# Side-chain swaps in a minibinder against an acyl carrier protein

The target was an acyl carrier protein from Lactobacillaceae: MEKLKAIISNYTNKNIDANSNLLIDLGLYSMEIASLAHDVEQAFNIRIQFSDLKHVQTVKDLQNLITNKEGV

The starting design was an 85-residue minibinder: PTIKEAVENNEAIMEILKKNATPTQIKDFIKVLKWVARQSDDPDERLEILEELLAASPGDKSLGIALMKHAKEHPDVLKKILAAQ

In silico complex, binder last:
Amino acid sequence: MEKLKAIISNYTNKNIDANSNLLIDLGLYSMEIASLAHDVEQAFNIRIQFSDLKHVQTVKDLQNLITNKEGV
Amino acid sequence: PTIKEAVENNEAIMEILKKNATPTQIKDFIKVLKWVARQSDDPDERLEILEELLAASPGDKSLGIALMKHAKEHPDVLKKILAAQ
Repeated sequence: MEKLKAIISNYTNKNIDANSNLLIDLGLYSMEIASLAHDVEQAFNIRIQFSDLKHVQTVKDLQNLITNKEGV
Repeated sequence: PTIKEAVENNEAIMEILKKNATPTQIKDFIKVLKWVARQSDDPDERLEILEELLAASPGDKSLGIALMKHAKEHPDVLKKILAAQ
């Protein structure tokens, strides 16, 4: 969670917690979310598909995606 | 060439970026292109994904508006950039 928050903090000055909505609360639009997805891929050594992002609304949603891709 | 080099060597795209984007926004755009290029091997599908991302960022984004207009007028340019390494 903290590693993801550090990456997201490069895109916003707003407070970031698990329930923060990427668009509504943090002001991240599709281009910024795609750029963020690239950063997450590099930082966690995973691959994020466009279809994966359609289910992501909150920071917690993105963390769950990362955890699922990393592990098991 | 790399996607970064392909963007930097394209005068029309660089003019749009210089007029409408900060250095950080230019870096972020290159990240988006790299990510989009990995989504598909089909040039038409890559451009469709990029256009969907540009269209979903309407409000405060003179950059997104300018890039969408360029993509519609010259679809082969962005397809070629997305086909770079």

All structures and binding outcomes here were computed rather than measured.

## K31Y and L53K

Swapping in K31Y and L53K sent predicted affinity sharply down. In the parent, meaning the best design so far, K31 on helix 3 lay against target S35 and H38 and formed a salt bridge with target D39. Binder L53, on helix 4, rested on target S30 and A34. The candidate could not be placed reliably, so the lost ion pair and the charge put into a packed site were only suspects.

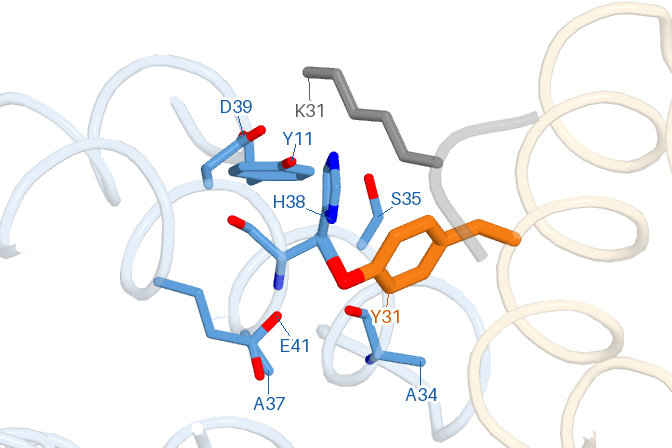
K31Y is shown near target S35, H38 and D39, with the old side chain gray, the new one orange and target residues blue. Dashes in these pictures mark polar contacts in a single prediction; the text counts only contacts that most of the models share.

## Q39K

With Q39K, the modelled complex seemed much more loosely bound. Binder Q39, on helix 3, had hydrogen-bonded to the backbone of target I48 and F50 while leaning on Q49. An amide can both donate and accept hydrogen bonds, whereas lysine only donates, which may be why no convincing binding mode emerged.

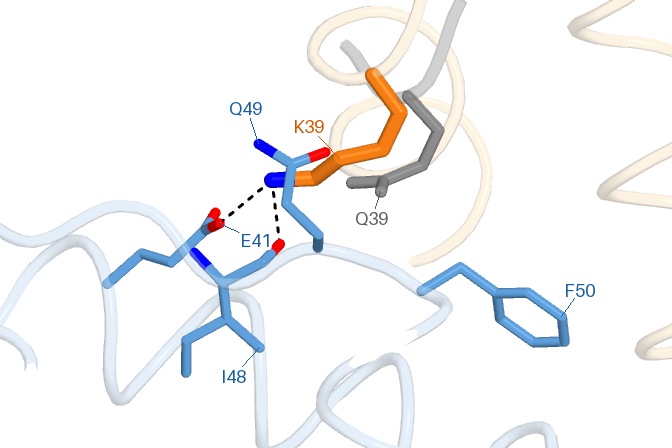
Q39K is shown beside target I48, Q49 and F50.

## R38Q

R38Q was predicted to come out about level with the parent. On helix 3, binder R38 had paired with target E41 but also sat near the positive target R47. Glutamine only grazed both, so losing an attraction and a repulsion together plausibly cancelled out. The swap was not kept.

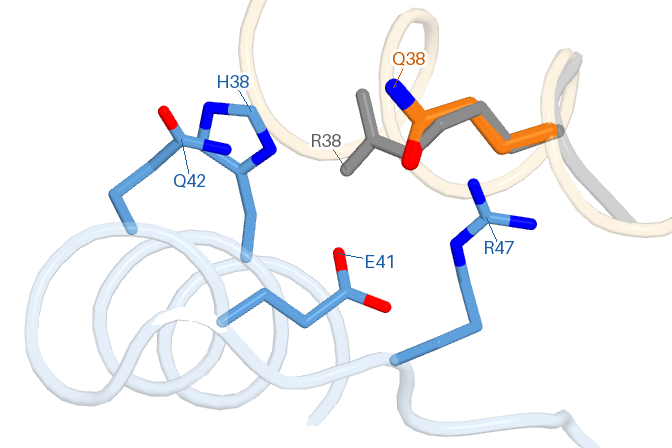
R38Q is shown with target E41 and R47.

## Q39S

For Q39S, predicted affinity went down. Serine just brushed target residues R47 through F50, and glutamine's backbone hydrogen bonds were gone. Though still polar, it was probably too short to span the gap.

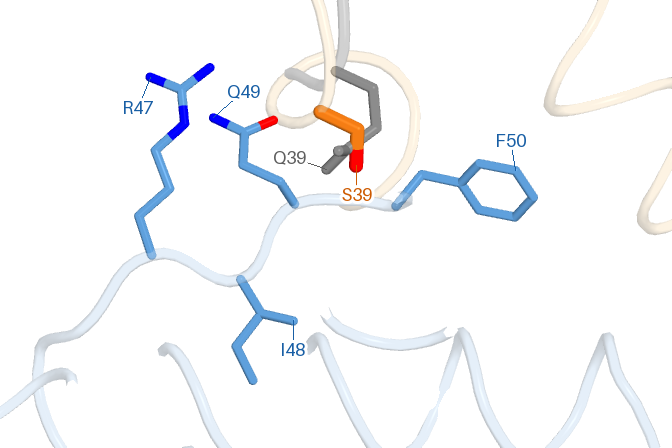
Q39S is shown alongside target R47, I48, Q49 and F50.

## K31H and L53S

With K31H and L53S, the complex looked far more loosely bound in the prediction, and its arrangement was uncertain. Mostly neutral histidine would be a poor salt-bridge partner for target D39, and serine would offer target S30 and A34 little of leucine's nonpolar surface. Either swap could have been responsible.

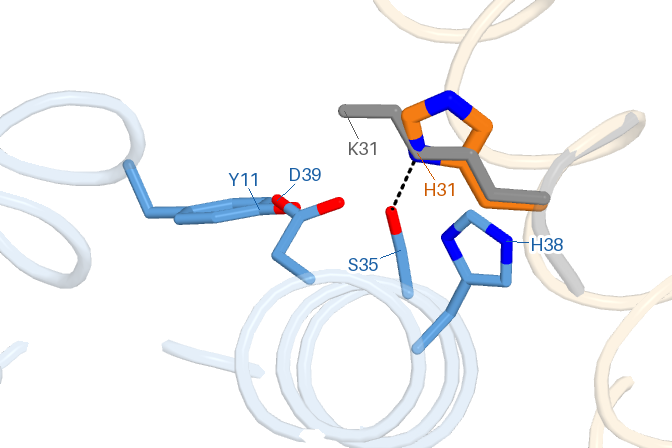
K31H is shown near target S35, H38 and D39.

## S57N

The S57N candidate was expected to roughly match the parent. Binder S57, in a loop, had hydrogen-bonded to the backbone of target M31, whereas asparagine merely skimmed target Y29. That bond apparently mattered little here, and the parent stayed unchanged.

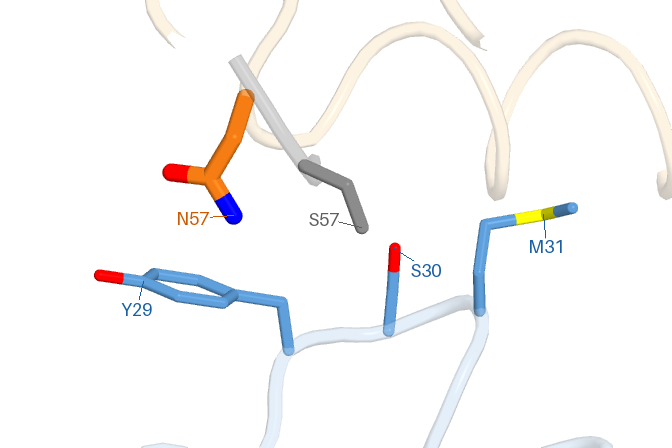
S57N is shown with target Y29, S30 and M31.

## Q39W and I49R

Q39W with I49R registered a steep drop in predicted affinity, with no dependable placement on the target. Tryptophan was unlikely to reproduce glutamine's bonds to the backbone of target I48 and F50. On helix 4, arginine put a charge where binder I49 had met the ring of target F50. The two effects could not be separated.

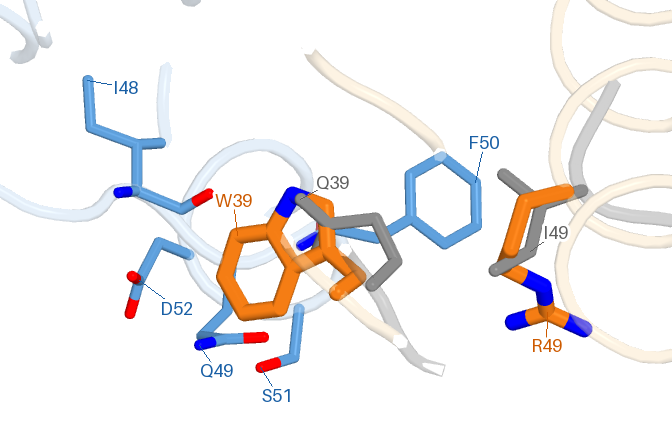
Q39W and I49R are shown laid onto the parent's pose, near target I48, Q49 and F50.

## K34Q and Q39L

With K34Q and Q39L, the modelled complex seemed more loosely bound. On helix 3, binder Q34 kept lysine's packing against target H38 and added a hydrogen bond to it, while binder W35 gained one to target E41. Binder L39 still touched target Q49 but lost the backbone bonds, and binder I49 came away from target F50. Given the earlier single swaps, losing the Q39 amide was the likelier cause.

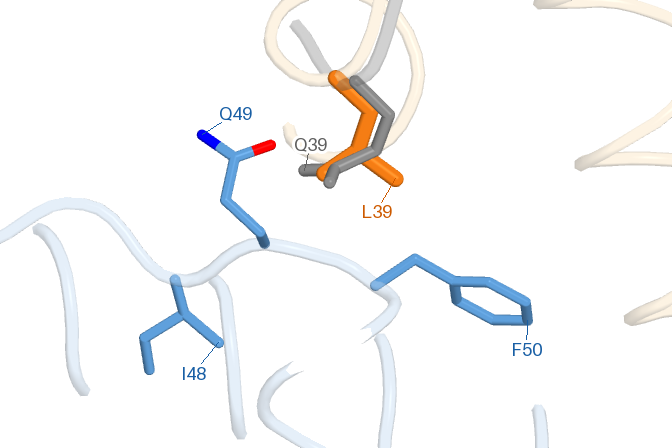
Q39L is shown beside target I48, Q49 and F50.

## D28N and R38K

The candidate carrying D28N and R38K was predicted to come out ahead of the parent. On helix 3, binder N28 touched and hydrogen-bonded to target S35, just as aspartate had. Binder K38 kept the salt bridge to target E41 without arginine's close approach to target R47.

Keeping the attraction while shedding the repulsion would fit the level result for R38Q, which gave up both. Removing the charge at binder position 28 might also have helped, however, and neither swap was tried alone. Both were carried forward in the new parent.

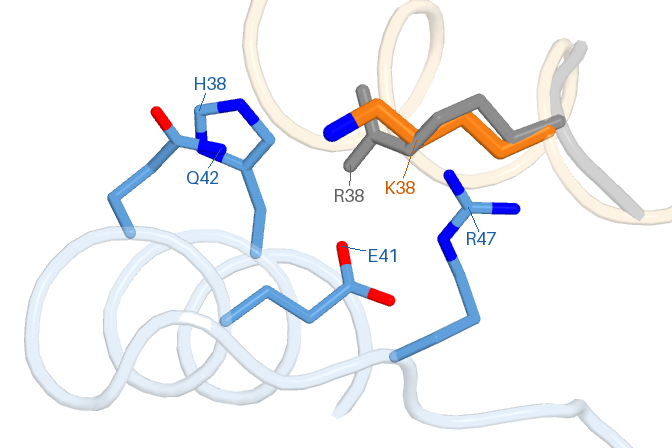
R38K is shown with target E41 and R47.

## A56G

For A56G, predicted affinity stayed essentially flat. The backbone of binder A56, on helix 4, had hydrogen-bonded to target S30. Glycine made only glancing contact with target Y29 and S30, and the backbone bond from binder L53 to target S30 also disappeared. The contacts did not explain why this cost so little. Alanine stayed.

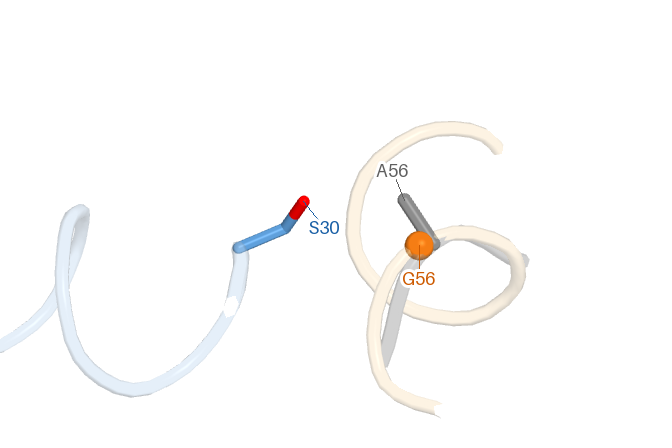
A56G is shown next to target S30.

## N28L and K31E

With N28L and K31E, the computed complex seemed much more loosely bound and had no trustworthy geometry. Leucine's side chain could not hydrogen-bond to target S35, and glutamate would face target D39 with a like charge. Repulsion was a reasonable explanation, although binder K31 was never changed alone.

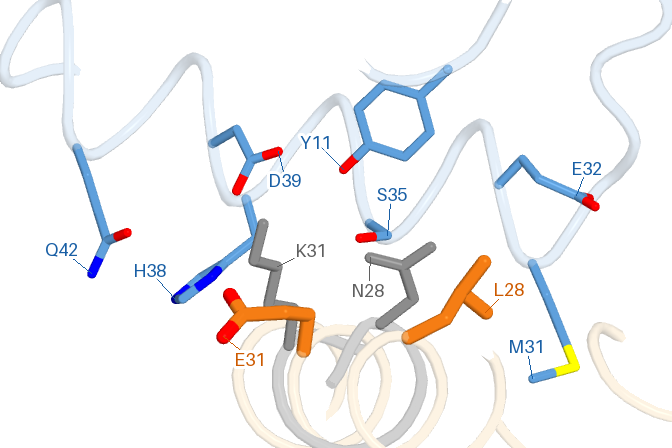
K31E and N28L are shown near target S35, H38 and D39.

## V32F

V32F was expected to fall behind the parent. Binder V32, on helix 3, had nestled against target M31, A34 and S35, and phenylalanine kept only the first two. Its neighbours' contacts shifted too: binder F29 lost target M31, binder L53 traded target A34 for F50, and binder N28 and L63 picked up target Y11 and M31, respectively. The ring was probably too large to fit without disturbing the surrounding packing.

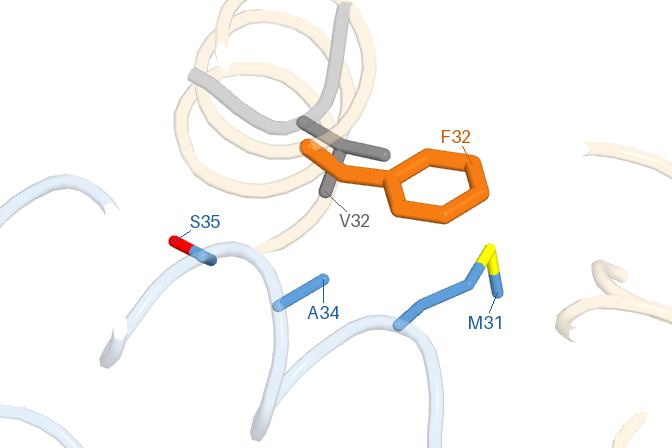
V32F is shown against target M31, A34 and S35.

## L54A and S57Q

L54A with S57Q moved predicted affinity down. Binder Q57 kept the contact that serine made with target M31 in this parent, and added hydrogen bonds to target S30 and the backbone of S30 and M31. On helix 4, however, binder A54 scarcely reached the methionine that leucine had covered. The lost hydrophobic packing may have outweighed the new polar bonds.

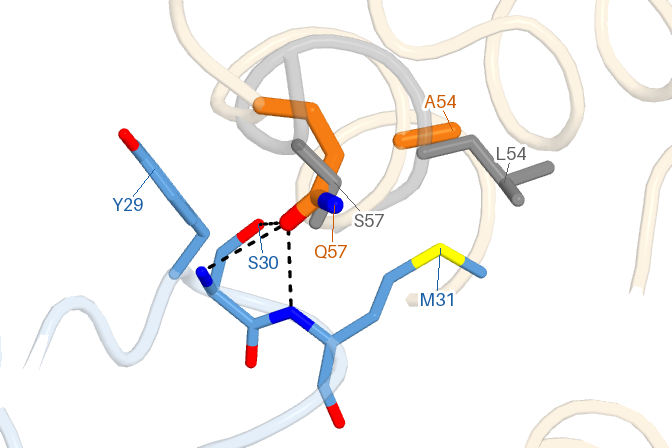
S57Q and L54A are shown with target Y29, S30 and M31.

## L53I and P58Q

With L53I and P58Q, the modelled complex seemed about as tightly bound as before. Binder I53 kept its packing and backbone bond with target S30, and touched target M31 instead of A34. In the loop, binder Q58 lost proline's contact with target Y29, but binder K61 took up that ring, and binder W35 gained a hydrogen bond to target E41. Gains and losses apparently balanced, and neither swap was kept.

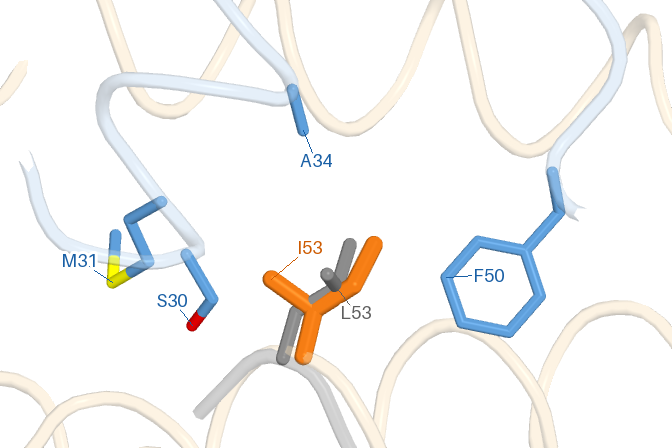
L53I is shown near target S30, M31 and A34.

## Q39V and L53F

The Q39V and L53F candidate was predicted to land far behind the parent, and no reliable docking was found. Valine's side chain could not bond to the backbone of target I48 and F50, while phenylalanine may have crowded target S30 and A34. Since other swaps of binder Q39 had hurt on their own, this said little about L53F itself.

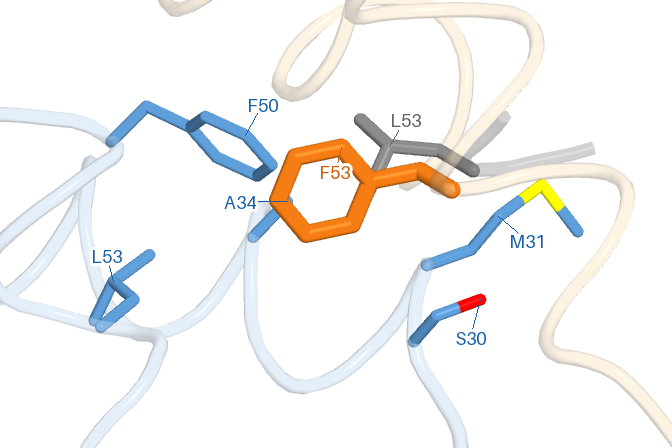
L53F is shown among target S30, M31, A34 and F50.

## D60Y

For D60Y, predicted affinity went sharply up. Binder D60, in a loop, had held a negative charge close to target E32, whereas tyrosine packed against target M31. Binder S57 also gained a hydrogen bond to the backbone of target S30. Meanwhile, binder F29 and E52 lost their packing on target M31 and F50, respectively, and binder L53 lost its backbone bond to target S30. Relieving a repulsion while covering a nonpolar side chain probably more than repaid those losses, and the swap was kept.

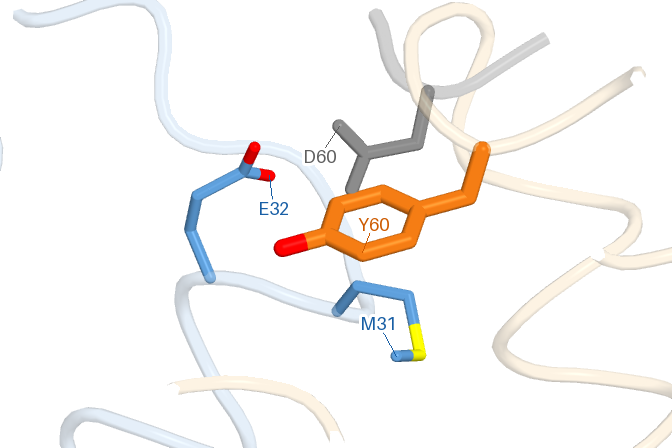
D60Y is shown beside target M31 and E32.

## D28N, R38K and D60Y together

The best design carried these three swaps. Its interface was modelled with confidence, and it was predicted to bind far better than the starting design.

Its sequence was: PTIKEAVENNEAIMEILKKNATPTQIKNFIKVLKWVAKQSDDPDERLEILEELLAASPGYKSLGIALMKHAKEHPDVLKKILAAQ

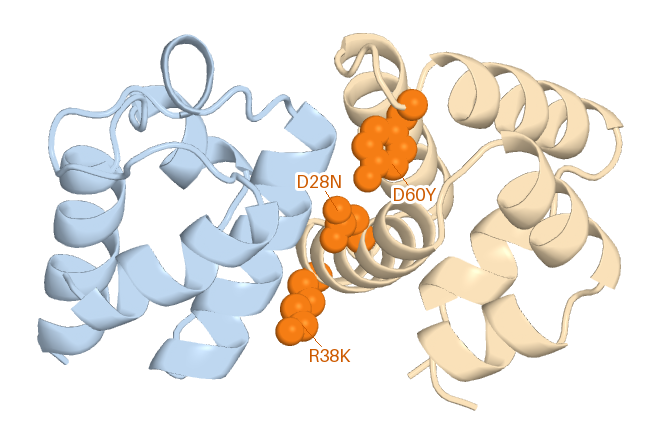
The whole final complex is shown with the target pale blue, the binder pale orange and the side chains from D28N, R38K and D60Y as orange spheres.

On binder helix 3, the predictions favored glutamine at 39, with the reach and amide to bond to the backbone of target I48 and F50. Every candidate that replaced it fell behind. They preferred compact valine to phenylalanine at 32, and, on the evidence of paired swaps, lysines at 31 and 38 facing target D39 and E41, with asparagine at 28 bonding to target S35. Binder W35 was never swapped, but its broad contact with target A34, A37, H38, F50 and L53 suggested an aromatic anchor.

On helix 4 and the following loop, the predictions favored nonpolar cover for target M31, from tyrosine at binder position 60 and probably leucine at 54. Leucine or isoleucine appeared to suit 53, while 56, 57 and 58 tolerated some change. The things to avoid, by these predictions, were like charges near target E32, D39 and possibly R47, aromatic bulk at binder position 32, and any loss of the binder's Q39 amide.